How does a small protein grip a helical surface that is both oily and charged? The target, an ESX-1 secretion-associated protein from Mycobacteriaceae, presents tryptophans and phenylalanines among histidines, arginines and acidic residues. A binder must cover the rings while accommodating their polar neighbours.

Target sequence: MSKSLHLDTDEWNNHAAWWDSEADAARERLHVDDDTITEAKGAFGRLGSSSIGQEYAAALKARSEAGDRFSAFASGVASHIRRDLQSYSDTEDANSKALST

Starting binder, with three helices: MSKKSAEFLVKHVLKYAKETGDGDPKEVAEEVIEILKEVNPKVAEEFEEIVNDPGIFKELLESL

In silico complex, binder last:
């Protein structure tokens, strides 16, 4: 009976870890450093392509910002799963103490 | 991934969105799915099936 509860704990931790992994993956795939964006913009600059370079840089920045927002959100979800699991554990400990007195 | 795991993951997106007050939980889940299409497209499809199924989605919202 009590081991069944610990198995549910492992599933909750695995799901939290999954969100952390997706946060890292999104940052890795979507994040672009400002220096890289600046270099990409400059690649178009001399041939009167500043408008095209600006559009490209804006797309990279929007993609980077979307990845950063997702990453922060996914990490927040993971933290809330772990917080809820801890709160559940604290409640069980308190109930156990109350019953033993 | 299993359907039960996908439902758990979507449920916690909805719960987190509700607790933070950052917007309508369904709209937040749809934004999450759009990014997942870039990062993990098979899971994005699984999440879309859950969010777009009115019966399942209603049950998730009621379970929050």
């Amino acid at each position: 009976m009590s081991k069944s509860l610990h198995l549910d704990t492992d599933e909750w931790n695995n799901h939290a870890a999954w969100w952390d992994s997706e946060a890292d993956a999104a940052r890795e795939r979507l994040h672009v450093d400002d220096d890289t964006i600046t270099e990409a913009k400059g690649a178009f600059g001399r041939l009167g392509s500043s408008s095209i370079g600006q559009e490209y840089a804006a797309a990279l920045k929007a993609r980077s910002e979307a990845g950063d927002r997702f990453s922060a959100f996914a990490s927040g979800v993971a933290s809330h799963i772990r917080r809820d699991l801890q709160s559940y554990s604290d409640t069980e400990d308190a109930n156990s103490k109350a019953l033993s007195t | 991934m299993s359907k039960k795991s996908a439902e758990f993951l979507v449920k916690h997106v909805l719960k987190y969105a509700k607790e933070t007050g950052d917007g309508d939980p369904k709209e937040v889940a749809e934004e999450v799915i759009e990014i997942l299409k870039e990062v993990n497209p098979k899971v994005a499809e699984e999440f879309e099936e859950i969010v777009n199924d009115p019966g399942i989605f209603k049950e998730l919202l009621e379970s929050l």

All structures and changes in binding here come from computation, not measurement. Each mutant is compared with the parent sequence, the best design so far, and every replacement is in the binder.

What happens with L9->I + I35->L + F47->L, one replacement in each helix?

Result: Predicted binding is greatly reduced. In the parent, L9 and F47 rest against target W18 and W19, L9 also meets target H15, and I35 covers target L30 and F70. The mutant cannot be placed reliably on the target. Disturbing several hydrophobic contacts together may be too much, but no single replacement can be blamed.

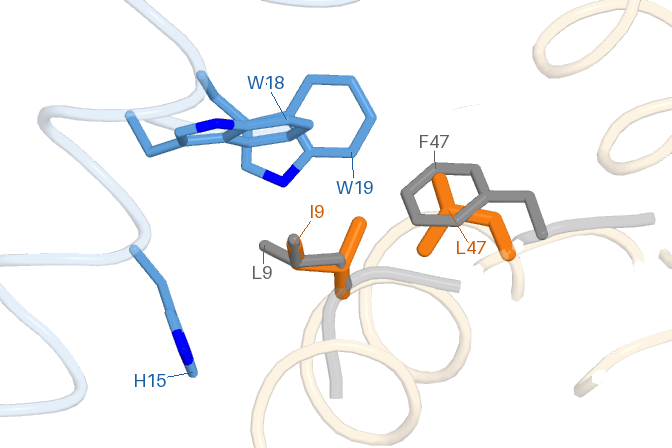
L9->I and F47->L beside target H15, W18 and W19, with old side chains gray, new ones orange and target residues blue. These views use one predicted model apiece and draw its polar contacts as dashes; some don't hold up in repeat predictions, and the text doesn't count them.

What does K15->S do in the first helix?

Result: The modelled interaction gets stronger. Lysine's salt bridge to target D84 gives way to a hydrogen bond from serine to target H80. An exposed salt bridge often earns little, and a short polar side chain may make its contact with less loss of freedom. K15->S is carried forward.

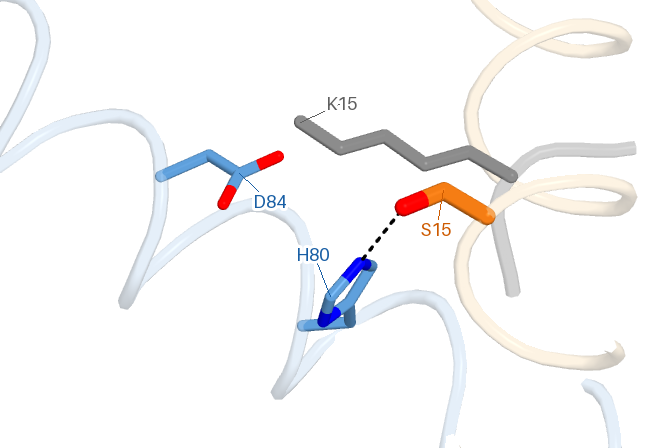
K15->S with target H80 and D84.

How does V39->I fare in the second helix?

Result: Predicted binding is essentially unchanged. Valine touches target A25 and A26, whereas the longer isoleucine reaches target E22, A26, R29 and F70. Meanwhile binder E38 loses its packing against target L30, perhaps offsetting the gain. The parent stays.

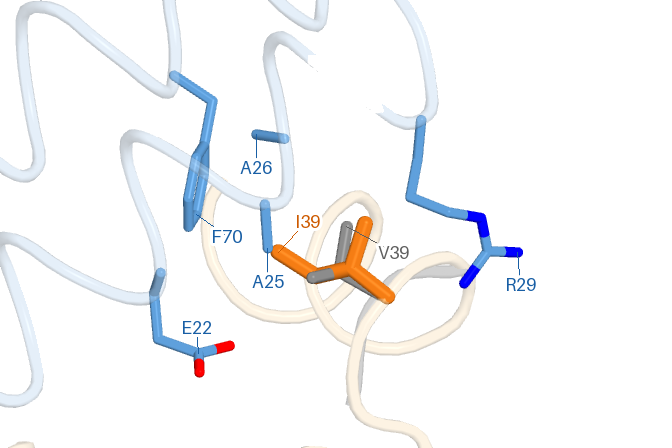
V39->I among target E22, A25, A26, R29 and F70.

What follows from F8->L + E38->D?

Result: The pair is predicted to be harmful. Leucine keeps the phenylalanine's contacts with target W12 and H15 but misses target I81. Aspartate retains the salt bridge to target R63 and forms a backbone hydrogen bond with target R29, but leaves target L30. Either shortening could cost useful nonpolar contact.

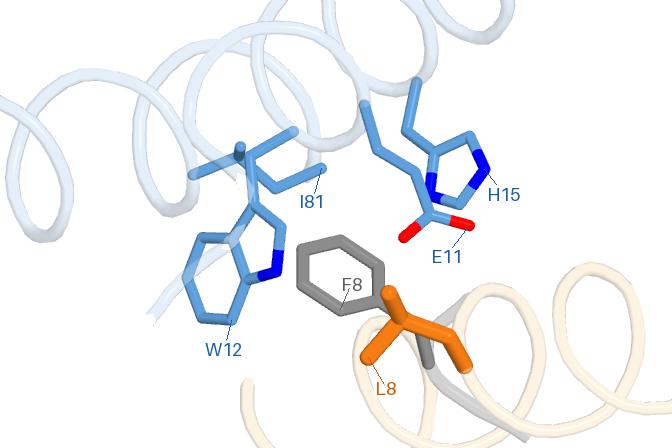
F8->L near target E11, W12, H15 and I81.

And K3->R + E38->I + V39->I?

Result: This mutant is superior by the score. I38 gives up the salt bridge to target R63, packs against target L30 and makes a backbone hydrogen bond with target R29. I39 again reaches target E22, A26, R29 and F70, while position 3 has no lasting contact either way. Since V39->I alone was neutral, a hydrophobic side chain beside target L30 plausibly helps, although E38->I is not isolated. All three replacements are kept.

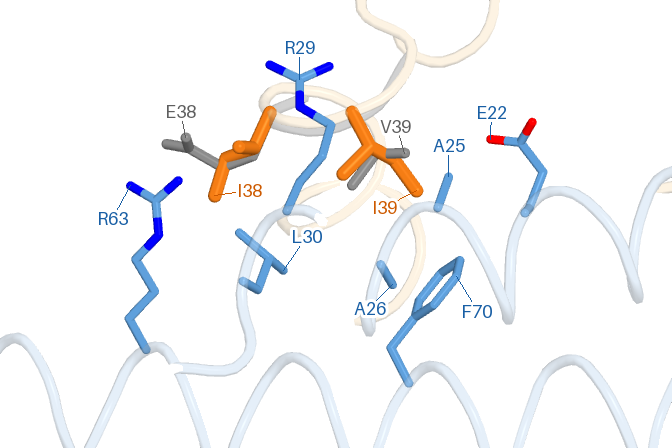
E38->I and V39->I with target residues including A26, R29, L30, R63 and F70.

What is the effect of K4->E + L9->H in the first helix?

Result: Predicted binding is improved. Histidine packs against target H15, W18 and W19 as leucine did, and adds hydrogen bonds to H15 and W19, although binder S5 loses its hold on target H15. A ring that both packs and hydrogen bonds seems suited to these nitrogen-bearing rings. Position 4 forms no steady contact, so histidine is the likelier contributor. Both replacements enter the parent sequence.

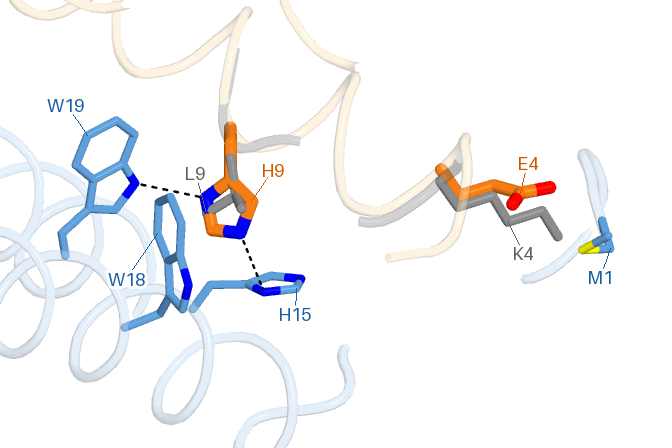
L9->H and K4->E with target M1, H15, W18 and W19.

Does I35->V, in the second helix, make a difference?

Result: It is predicted to be tolerated. The smaller valine keeps target F70 but releases target L30 and A66, and a salt bridge appears between binder E31 and target R69. The lost packing may be minor or compensated. The parent keeps isoleucine.

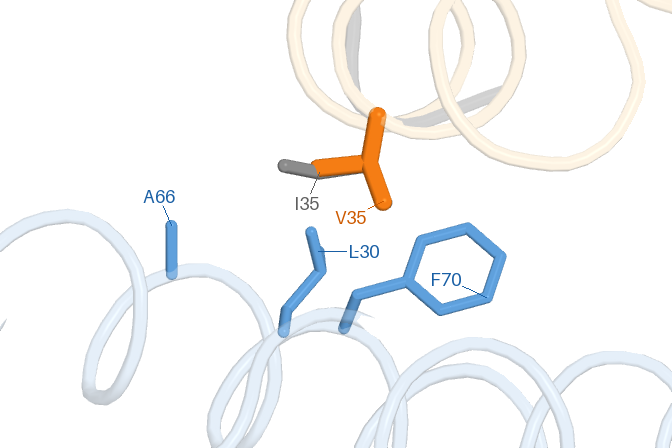
I35->V beside target L30, A66 and F70.

What about the neighbouring replacements E19->S + T20->I?

Result: The score hardly moves. Glutamate hydrogen bonds to target H80 and forms a salt bridge with target R83, whereas serine only grazes H80. Isoleucine brushes target F73, where threonine had no steady contact. The glutamate's polar links may be worth little, and neither replacement is kept.

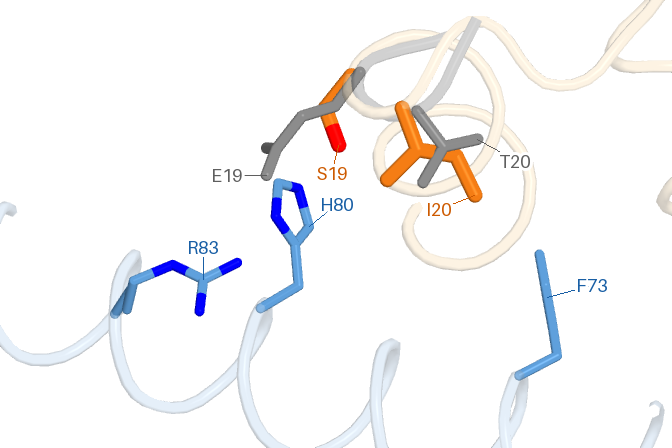
E19->S and T20->I near target F73, H80 and R83.

How does the first helix respond to Y16->R + A17->L?

Result: The modelled interaction gets weaker. Tyrosine lies across target F73, G76, V77 and H80. Arginine loses H80 and brings its positive charge near target R83, while leucine touches target F73 as alanine did. Binder S15 also loses its hydrogen bond, and binder V28 leaves target F73. Losing the ring, charge repulsion and crowding by leucine could each contribute.

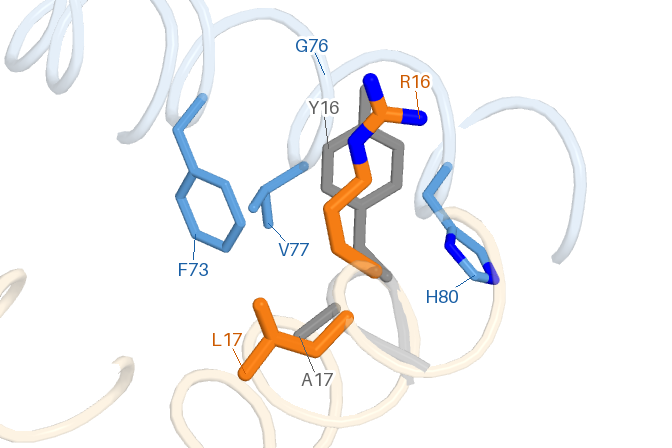
Y16->R and A17->L against target F73, G76, V77 and H80.

What comes of E4->K + E19->Q + L36->I?

Result: Together they are predicted to be harmless. Glutamine trades the glutamate's polar links for glancing contact with target H80 and R83. I36 keeps target F70 and adds target W19, but binder I35 leaves target A66 and binder N40 loses a hydrogen bond to target E22. Position 4 still has no steady partner, suggesting its charge matters little. The parent stands.

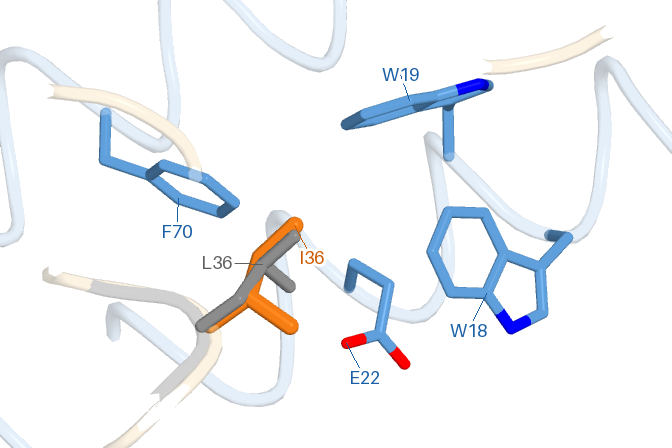
L36->I with target W18, W19, E22 and F70.

What happens with H12->L + V28->F, in the first and second helices?

Result: This mutant is far inferior by the score. Leucine keeps the histidine's packing on target I81 but cannot hydrogen bond to target D84. Phenylalanine, like valine, touches target F73. Elsewhere, binder F8 loses target W12 and I81, and binder S15 loses its bond to target H80. The missing polar anchor or the added bulk may unsettle the first helix.

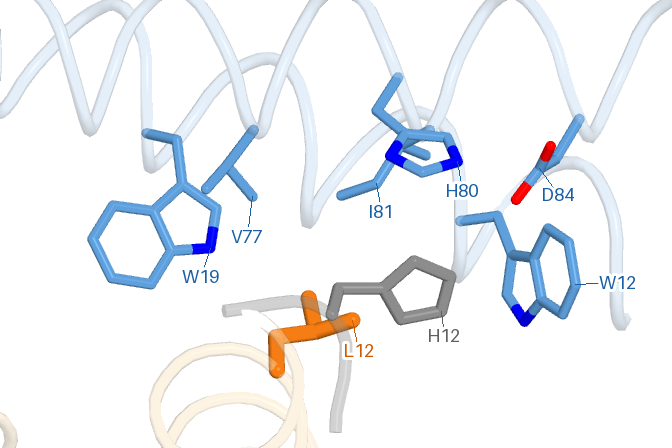
H12->L among target W12, W19, V77, H80, I81 and D84.

Where does S5->T + I35->V + E46->L lead?

Result: Predicted binding stays about level. Threonine packs against target H15, which serine only skimmed, but binder H9 loses its hydrogen bond to that residue. V35 again retains only target F70, and position 46 has no stable contact before or after. Gains and losses may cancel, and nothing is carried forward.

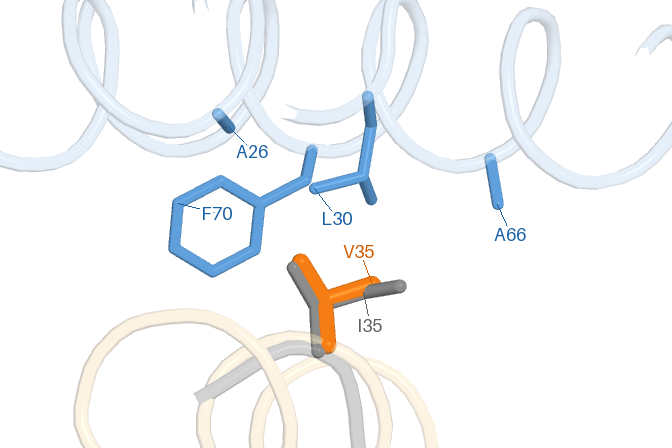
I35->V near target A26, L30, A66 and F70.

How do F8->I + Y16->M affect the design?

Result: They are predicted to be damaging. I8 keeps target H15 but loses target W12 and I81. Methionine reaches the same target residues as tyrosine, yet the hydrogen bonds from binder H9 to target H15 and binder S15 to target H80 disappear. Broad, rigid rings may seat this helix better, though neither position is tested alone.

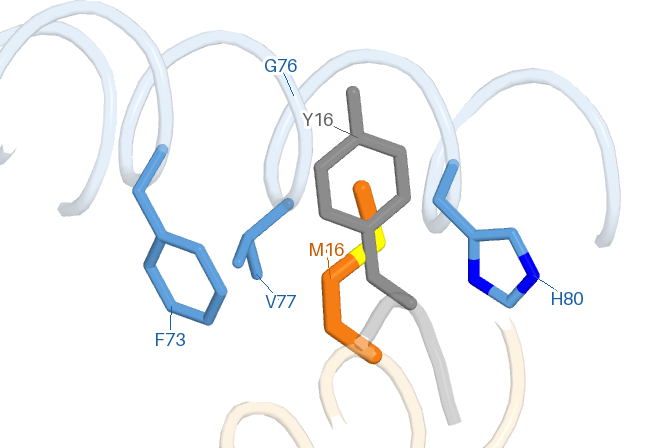
Y16->M against target F73, G76, V77 and H80.

What does E19->S + I35->V + K42->E bring?

Result: The combination is predicted to be tolerated, without gain. S19 drops the polar links to target H80 and R83, and V35 holds only target F70. The charge reversal at position 42 involves no steady target contact, which may explain why it passes unnoticed.

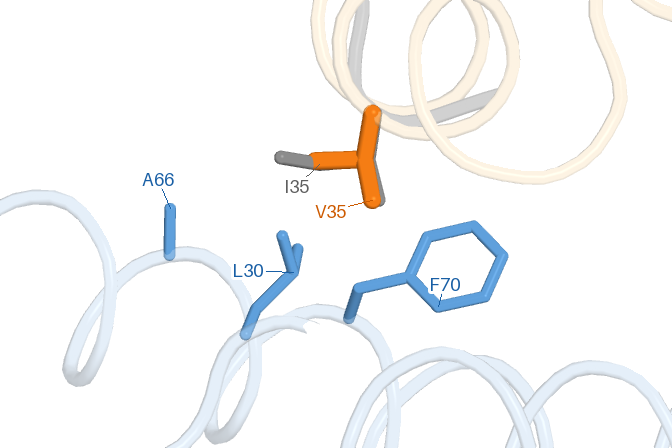
I35->V with target L30, A66 and F70.

What does E19->S do by itself?

Result: Predicted binding is unchanged. Both the hydrogen bond to target H80 and the salt bridge to target R83 go, leaving a faint touch on H80. With the replacement isolated, these links appear dispensable, perhaps because water satisfies the same groups about as well.

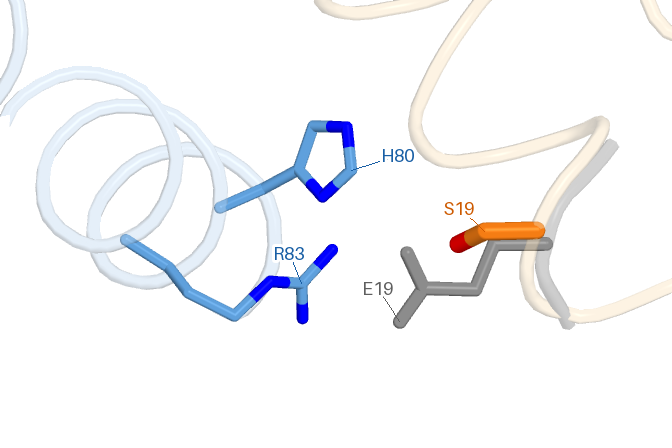
E19->S beside target H80 and R83.

Does A44->G, in the third helix, alter anything?

Result: It is predicted to be harmless, and alanine stays. Neither residue has a steady target contact. Binder I39 takes over target L30 from binder I38, and binder L36 gains target E22. Glycine often destabilizes helices, but no cost shows in this prediction.

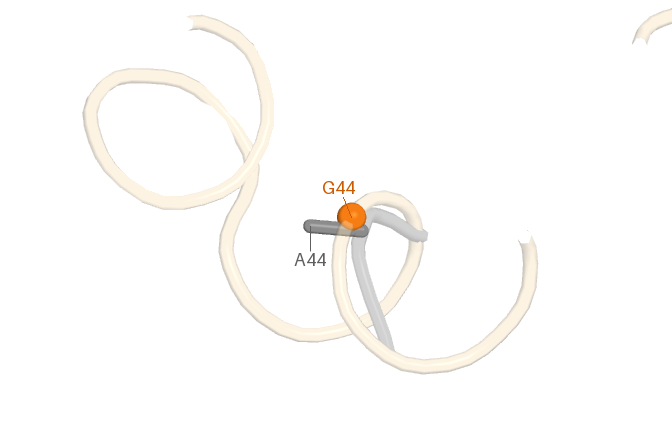
A44->G, with no target residue close enough to be drawn.

What is the outcome of S15->V + I35->P?

Result: Predicted binding is reduced. Valine packs against target H80 but cannot make the serine's hydrogen bond. Proline keeps only target F70, as the tolerated V35 did, so that lost packing is an unlikely explanation. The missing hydrogen bond or proline's strain on the second helix is more plausible.

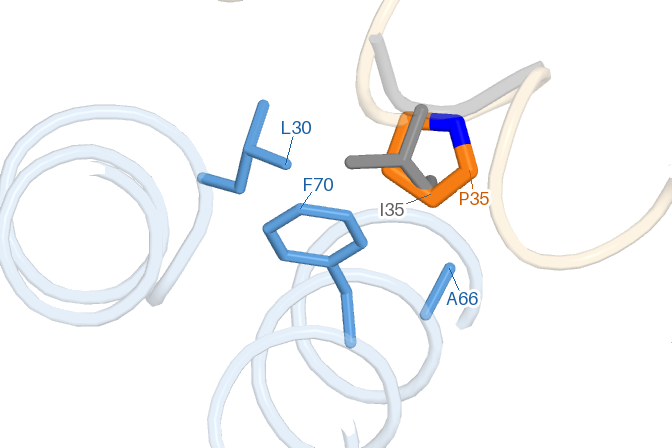
I35->P near target L30, A66 and F70.

How does E19->S + I35->V compare?

Result: The modelled interaction is neither stronger nor weaker. Serine again gives up the bonds to target H80 and R83, and valine releases target L30 and A66 while keeping F70. Replacements tolerated separately are here tolerated together, and the parent remains.

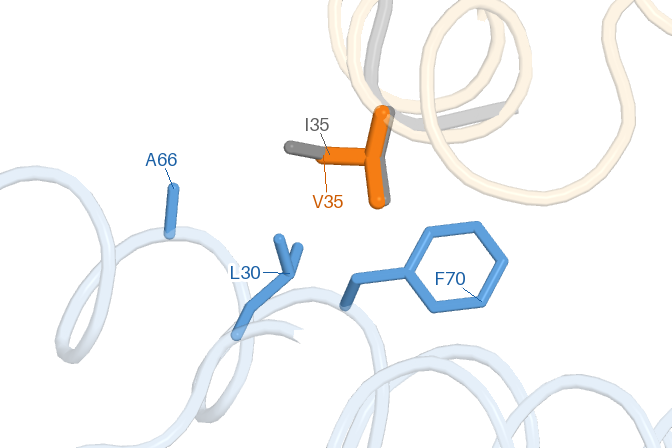
I35->V alongside target L30, A66 and F70.

The best design overall carries K3->R + K4->E + L9->H + K15->S + E38->I + V39->I. It is far superior to the start by the score, and its interface is predicted with confidence.

Final sequence: MSRESAEFHVKHVLSYAKETGDGDPKEVAEEVIEILKIINPKVAEEFEEIVNDPGIFKELLESL

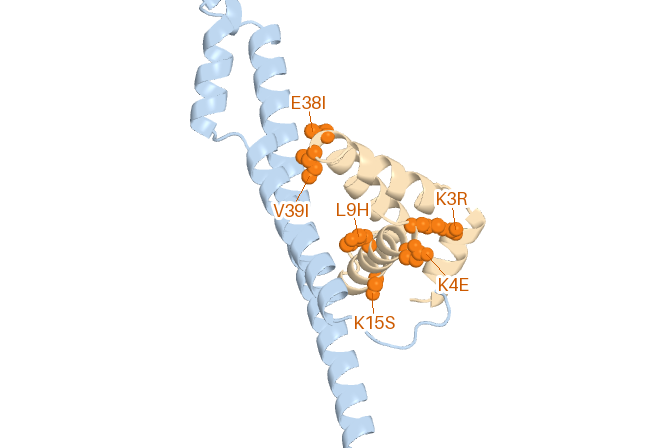
The final complex, with the target pale blue, the binder pale orange and side chains that differ from the start as orange spheres.

What, then, does this target want? The predictions favor a hydrophobic core: binder V13, V28, V32, I35 and L36 cover the patch formed by target W19, F70 and F73, while V43 and F47 meet target W18. They favor aromatic rings at binder positions 8 and 16, and isoleucines at 38 and 39 near target A26, R29 and L30, though the evidence comes mostly from combined replacements.

The favored polar contacts are compact ones: binder H9 with target H15 and W19, binder H12 with target D84, and binder S15 with target H80. Salt bridges from binder positions 15, 19 and 38 appear expendable, and position 35 accepts valine.

The predictions caution against removing the rings at 8 and 16, placing positive charge near target R83, making 12 or 15 nonpolar, adding bulk at 28, putting proline in the second helix, or reshaping several core side chains at once. Each warning comes from a mutant with multiple replacements, so individual blame remains uncertain.